User: What surface does this minibinder cover on the vibriobactin utilization protein ViuB from Enterobacteriaceae?

Target: MAGVQGYRLFNVQLARKTAVSPSLLSLVFSGPEVAQMKCDSPDQRIKMLFPSEDGTPPSLPAEGQWYQISLGMPKEKRPIIRTYTLRHVDPARQEVTVEFVSHGTEGPASAWAINSVPGDAIQIVAPNAAHPEDSGGYEWTPPAGLRNALIVADETALPAARAFWKCSRIRHILRRCRLSLKSRKRATAWT

Starting binder: QISSRDYTIRVPARDQADRVRIRTVRVRVTFRGDDPVLVIFFFFGHLQSSIVIRPGDPNEHDVR

The two are predicted to dock like this:
């Protein structure tokens, strides 16, 4: 097929959930379609589609005009769509990991992550491994000519910061990096 | 040639519900001579933004 899309929609279900910290949940999703998923960057953005306001599970088509179709639906039946970061994909095990902040970002997606149980189904729009080039979906690259960096991270983003620093592409550009871990000012009120 | 200075930086940060929150961070930046430092912000589970700080810059910054 000519013109393979860089992103596609994947049908998955919750496999397991782990509390990484008081404010961070790690959710692993599974499904046979994940064998075709890839991750091109430590800060890879994806879209996650959650049950609508009236609780309707997402069921948009895997290819084509899924977004346009969603806009034609009654508002209360539209999937809740949120942007997340792909933490890890293991195509051989057909598993994908996404981290959810469980404090300070309350909303339908966070509530779903907290209340979900294994077997609950959602859809993920993510890079398609059949696309031969970089699929994009990460917005930041280091400015040219800079070699010294300071990473400032809160506890919910420390895994993302570690993955960023371990990326060989980033290390070839940034030669020296220091980390400053910042506690959230309201962390004690939420934990 | 090593110097350090405290900076207060206001960072617009997008949470996972797509709401923008201002995070005010206070950081000590260490310079080697006049070399600039790229400061990269990670909040709410992901990379948010970055700025460049030079030794002579004001000690307060607003990120875009």
């Amino acid at each position: 097929m000519a013109g393979v899309q860089g992103y596609r929609l994947f049908n998955v279900q919750l496999a397991r959930k782990t509390a990484v910290s008081p404010s961070l949940l790690s959710l692993v999703f599974s499904g046979p379609e994940v064998a075709q998923m890839k991750c091109d960057s430590p800060d890879q953005r994806i879209k996650m589609l959650f049950p609508s306001e009236d609780g309707t599970p997402p069921s948009l088509p895997a290819e084509g005009q899924w977004y346009q179709i969603s806009l034609g639906m009654p508002k209360e039946k539209r999937p809740i769509i949120r942007t997340y970061t792909l933490r890890h994909v293991d195509p051989a095990r057909q598993e994908v990991t996404v981290e959810f902040v469980s404090h300070g970002t309350e909303g339908p997606a966070s509530a779903w992550a907290i209340n979900s149980v294994p077997g609950d189904a959602i859809q993920i729009v993510a890079p398609n491994a059949a696309h031969p080039e970089d699929s994009g979906g990460y917005e930041w690259t280091p400015p040219a000519g800079l070699r010294n960096a300071l990473i400032v991270a809160d506890e919910t983003a420390l895994p993302a910061a570690r993955a960023f620093w371990k990326c060989s592409r980033i290390r070839h550009i940034l030669r020296r990096c220091r980390l400053s871990l910042k506690s959230r000012k309201r962390a004690t009120a939420w934990t | 040639q090593i110097s350090s200075r405290d900076y207060t930086i206001r960072v617009p940060a997008r949470d996972q519900a797509d709401r923008v929150r201002i995070r005010t961070v206070r950081v000590r930046v260490t310079f080697r001579g006049d070399d600039p430092v790229l400061v990269i912000f990670f909040f709410f589970g992901h990379l948010q933004s970055s700025i460049v700080i030079r030794p002579g810059d004001p000690n307060e910054h607003d990120v875009r």

Advisor: It covers the edge of a target strand, Asn148 to Ala153, and a neighbouring hydrophobic patch that includes Trp140 and Phe164. The binder's third strand pairs with that edge through backbone hydrogen bonds. All structures and outcomes here are computed predictions about the interface, not measurements.

User: Does the binder mutation Arg23Val make the association less stable?

Advisor: Yes, it is predicted to be far less stable. Arg23, on the binder's second strand, forms a salt bridge with target Asp154. Valine only grazes target Ala160, and the binder sits differently, so the charge pair may help orient it. The starting binder remains the parent sequence.

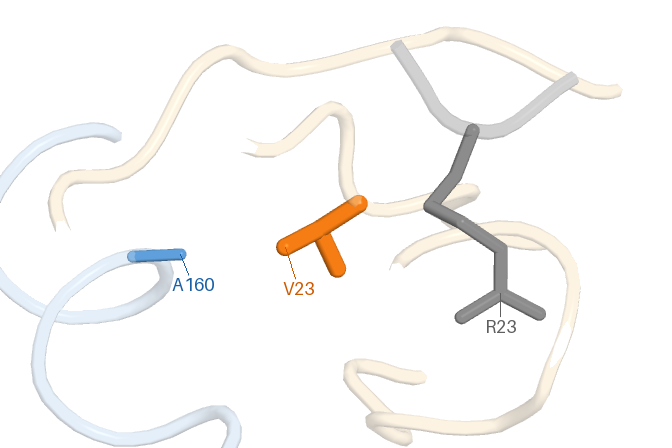
Arg23Val near target Ala160, with the old binder overlaid on the new pose, the old side chain gray, the new one orange and target residues blue. Each close-up shows one of several predicted models, with close polar atoms joined by dashes; the text follows the consensus of the predictions, so the two can differ.

User: Would Asp18Tyr be considered an affinity-maturing change?

Advisor: No, it erodes predicted affinity. Asp18, on the second strand, brushes target Arg82 and Thr83, whereas tyrosine hydrogen-bonds to the backbone of target Gly104. Elsewhere, the binder loses its Arg23 salt bridge and the backbone hydrogen bonds from Phe44 and Leu47 to target Asp154 and Arg45. Those losses probably outweigh the gain.

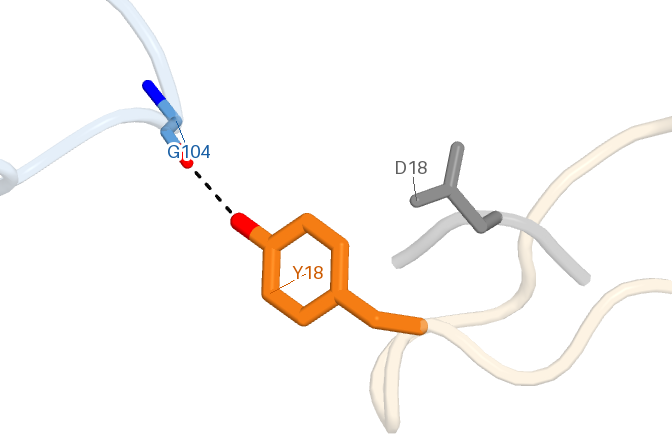
Asp18Tyr beside target Gly104, with the old binder overlaid on the new pose.

User: Would Ile40His make the binder better?

Advisor: Probably not; it looks worse in the prediction. Histidine keeps this third-strand position's backbone pairing and its contacts with target Trp140, Ile151 and Phe164, although binder Leu47 loses touch with Phe164. A polar ring likely suits this hydrophobic patch less well than isoleucine does.

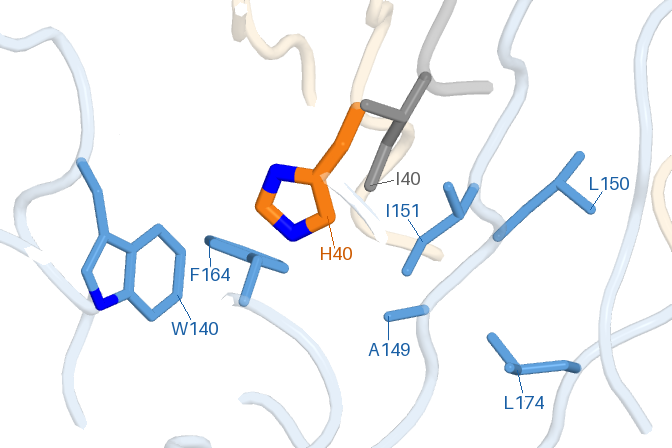
Ile40His among target Trp140, Ile151 and Phe164.

User: Does Gln16Arg destabilize the association?

Advisor: Yes, the modelled association is much less stable. From a binder loop, Gln16 rests against target Tyr84, Phe100 and Val101 and hydrogen-bonds to the backbone of Glu99 and Val101. With arginine, the binder cannot be placed reliably. A longer, charged side chain may not fit there, though that is only an inference.

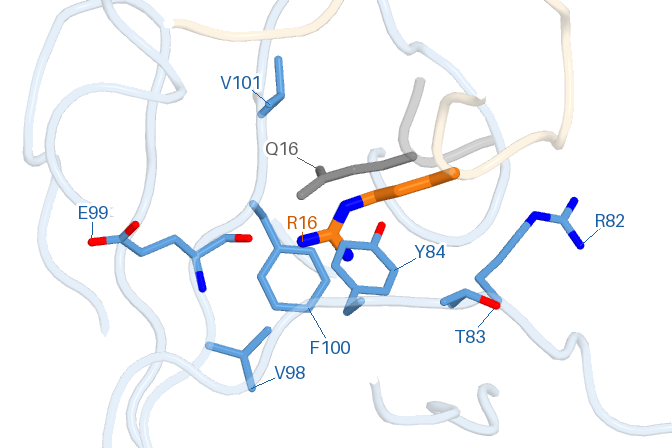
Gln16Arg overlaid on the parent pose, near target Tyr84, Glu99, Phe100 and Val101.

User: Would Asp15Thr/Arg23Tyr/Phe42Ile mature affinity?

Advisor: No, predicted affinity falls sharply, and no dependable arrangement emerges. In the parent sequence, Asp15 has no steady target contact, Arg23 pairs with target Asp154, and Phe42 nestles among target Ile151, Ala153, Ala160, Ala161 and Phe164. Losing the charge or the large ring could hurt, but their effects cannot be separated.

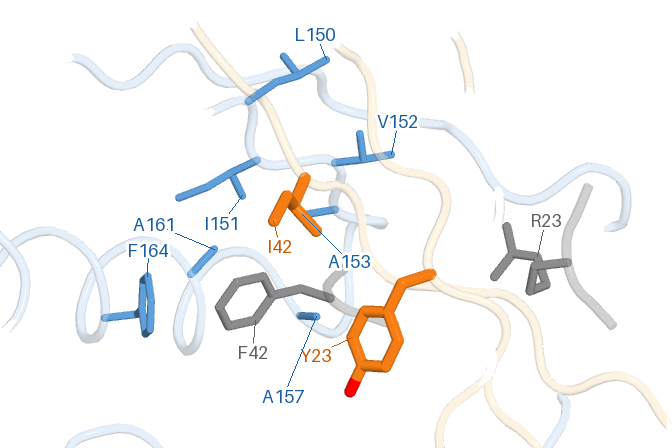
Phe42Ile and Arg23Tyr overlaid on the parent pose, with target Ile151, Ala153, Ala161 and Phe164.

User: Would Phe41Ser improve the binder?

Advisor: Probably not; it is predicted to be far worse. Phe41, on the pairing strand, lies against target Val152, and with serine the binder's placement becomes uncertain. A small polar residue may remove hydrophobic cover or make the binder's own strand less stable.

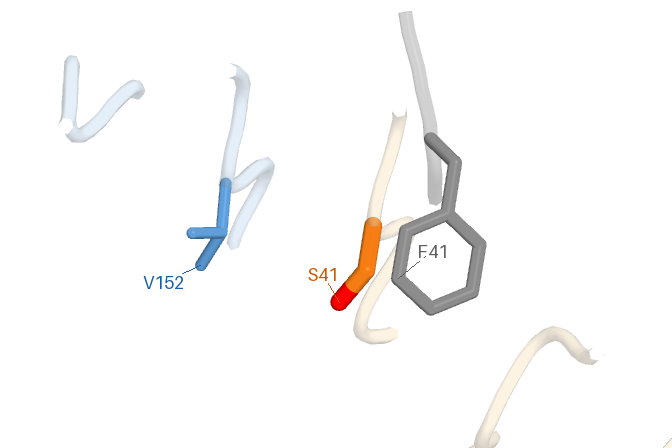
Phe41Ser beside target Val152.

User: Does Arg23Phe/Arg32Tyr/Phe43Trp make the association less stable?

Advisor: Yes, far less stable by prediction, with no trustworthy pose. The design removes a possible repulsion between binder Arg32 and target Arg176. It also removes the salt bridge to target Asp154 and enlarges binder Phe43, which leans on that same aspartate. Each design so far that replaces Arg23 fares badly, but the other mutations may contribute here.

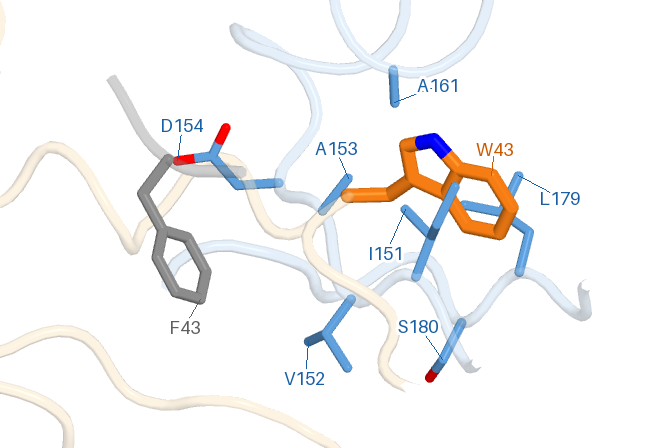
Phe43Trp overlaid on the parent pose, near target Val152, Ala153 and Asp154.

User: Would Arg28Leu/Thr30Asp/Phe42Met count as affinity-maturing?

Advisor: No, computed affinity stays about flat. Binder position 28 skims target Leu150 either way, while Asp30 turns a faint contact with target Arg178 into a salt bridge. Met42, flexible and hydrophobic, reaches the same target residues as phenylalanine. However, binder Val25 and Val39 lose their contacts with target Lys182 and Leu150. Gains and losses may cancel, and the mutations are not kept.

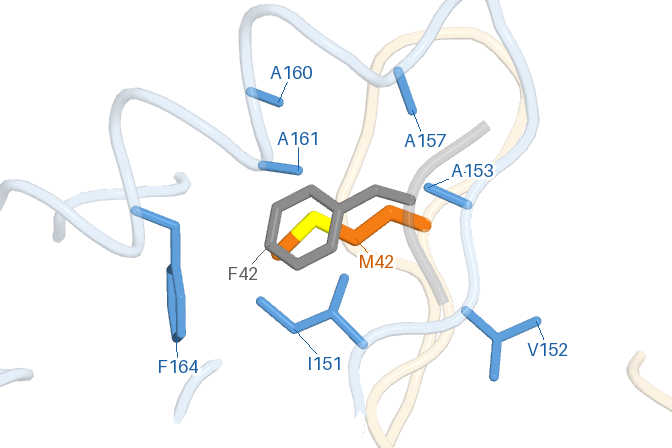
Phe42Met among target Ile151, Ala153, Ala160, Ala161 and Phe164.

User: Would Asp35Glu make the binder better?

Advisor: Probably not; the prediction looks unchanged. Asp35, in a binder loop, hardly reaches target Asn148, and the longer glutamate hydrogen-bonds to it. That bond may gain little over bonding with water. The parent sequence stays as it is.

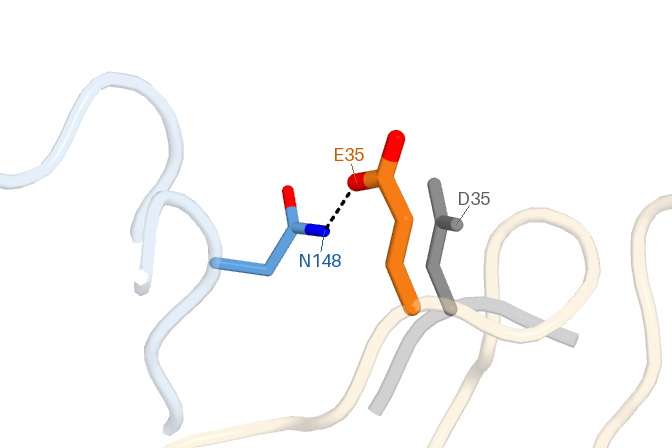
Asp35Glu beside target Asn148.

User: Does Leu38Pro weaken the association?

Advisor: Yes, the modelled association becomes less stable. Binder Leu38 pairs with the backbone of target Asn148 and Leu150, and its side chain meets target Trp140, Pro143, Leu146, Ala149 and Leu174. Proline touches only Asn148, and the binder shifts, rearranging nearby contacts. Proline has no amide hydrogen and fits strands poorly, which probably explains the lost pairing.

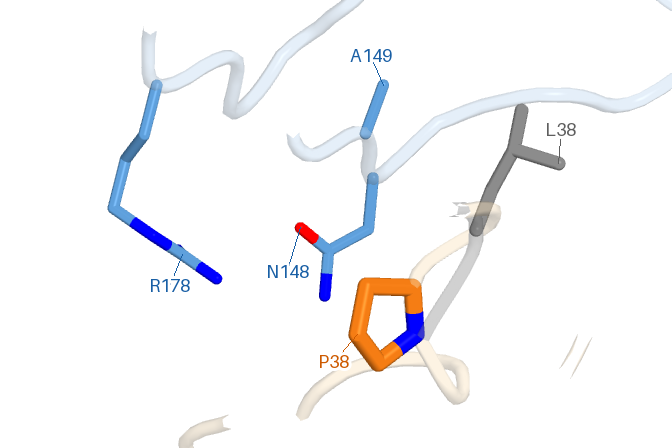
Leu38Pro near target Asn148, Ala149 and Arg178, with the old binder overlaid on the new pose.

User: Would Val25Ala/Leu47Phe/Val52Ala be an affinity-maturing change?

Advisor: No, it greatly erodes predicted affinity. In the parent sequence, Val25 touches target Val152 and Lys182, Val52 touches target Leu146, and Leu47 sits against target Asp43, Trp140 and Phe164. The alanines may leave gaps and phenylalanine may crowd its site, but without a reliable pose the cause stays open.

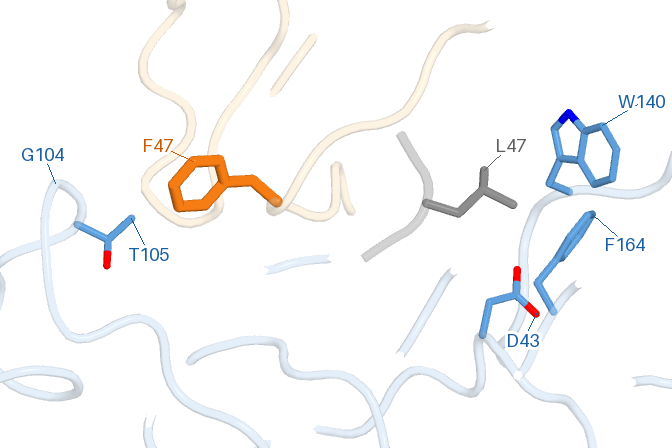
Leu47Phe overlaid on the parent pose, near target Asp43, Trp140 and Phe164.

User: Would Leu38Val give a better binder?

Advisor: Probably not; it is predicted to do about as well, and is not carried forward. The smaller valine touches only target Pro143 and Ala149, yet keeps the backbone bonds to Asn148 and Leu150. Set beside proline, this suggests that strand pairing matters more here than side-chain reach.

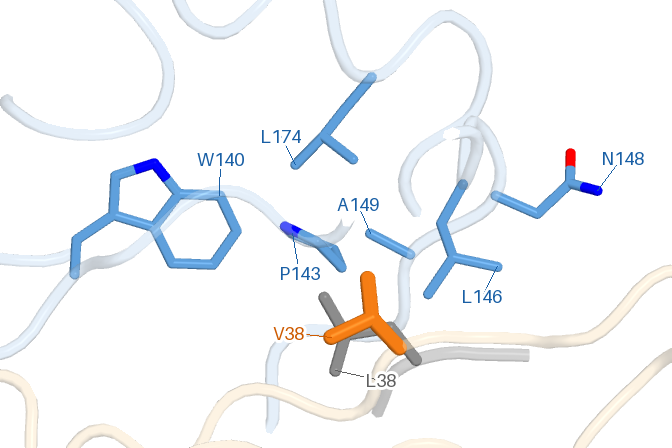
Leu38Val among target Trp140, Pro143, Leu146 and Ala149.

User: Does Val25Ile/Val39Gln/Leu47Tyr make the complex less stable?

Advisor: Yes, predicted stability drops steeply. Binder Ile25 keeps valine's contacts, but Gln39 now makes the backbone bonds to target Asn148 and Leu150 that Leu38 makes in the parent sequence, suggesting a slipped strand register. Its side chain moves from target Leu150 to Trp140 and Leu146, while binder Tyr47 leaves the aromatic patch for target Thr83. No single mutation can be blamed for the shift.

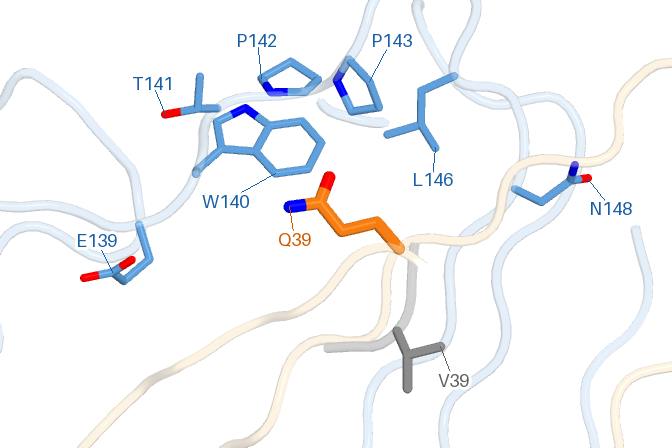
Val39Gln near target Trp140, Leu146 and Asn148, with the old binder overlaid on the new pose.

User: Would Phe44Tyr be considered affinity-maturing?

Advisor: Yes, it matures predicted affinity. Either residue in this binder loop hydrogen-bonds through its backbone to target Asp154 and Thr156. Elsewhere, binder Ala17 gains contact with target Arg82. The added hydroxyl has no evident partner, so the contacts do not fully explain the gain. This design becomes the parent sequence.

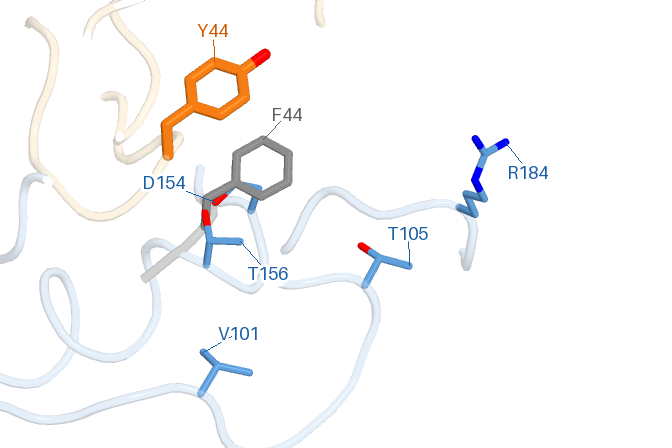
Phe44Tyr with target Val101, Thr105, Asp154, Thr156 and Arg184.

User: Would Gln1Leu/His46Leu/Leu47Met make the binder better?

Advisor: Probably, yes; it is predicted to improve on the parent sequence carrying Tyr44. Binder position 1 has no steady target contact either way. On the fourth strand, Leu46 gives up histidine's hydrogen bond to target Arg45, still lies against Arg45 and Thr83, and also reaches Tyr84. Binder Met47 keeps leucine's contacts with target Asp43, Arg45, Glu139 and Phe164 and adds Trp140.

Binder Gln16 also gains contact with target Thr83, while binder Gly45 loses a backbone bond to target Thr85. Broader nonpolar packing may explain the improvement, though no mutation is isolated. All three are kept.

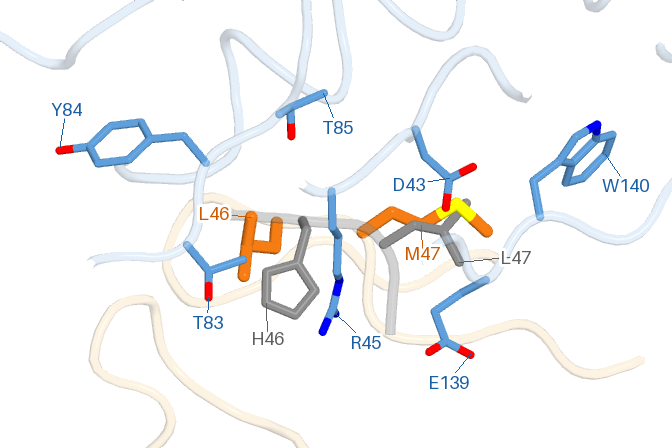
Leu47Met and His46Leu with target Asp43, Arg45, Thr83, Tyr84, Glu139 and Trp140.

User: Which design is best overall?

Advisor: The one carrying Gln1Leu/Phe44Tyr/His46Leu/Leu47Met. It is predicted to be far better than the start, with a confidently modelled interface.

Final binder: LISSRDYTIRVPARDQADRVRIRTVRVRVTFRGDDPVLVIFFFYGLMQSSIVIRPGDPNEHDVR

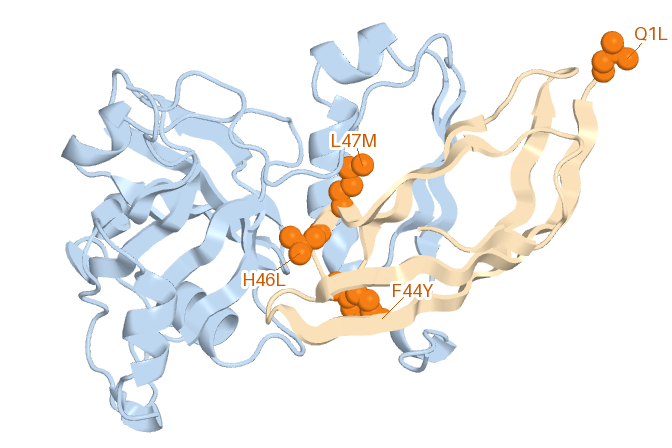
The whole final complex, with the target pale blue, the binder pale orange and side chains that differ from the start as orange spheres.

User: What does this target want from a binder?

Advisor: The predictions favor an intact strand in which binder positions 38, 40 and 42 pair with the target backbone from Asn148 to Asp154. Its side chains are best kept hydrophobic: leucine or valine at 38, isoleucine at 40, and phenylalanine at 41 and 42. Methionine at 42 appears tolerable in one combination.

Around that strand, they favor binder Arg23 facing target Asp154, binder Gln16 near target Tyr84, and tyrosine at 44. Binder Leu46 and Met47, seen only together and alongside Leu1, appear to suit the surface around target Tyr84, Trp140 and Phe164. Extra polar contacts at the rim bring no clear predicted benefit. The predictions argue against proline or polar replacements in the pairing strand, arginine at 16, tyrosine at 18, and giving up the positive charge at 23.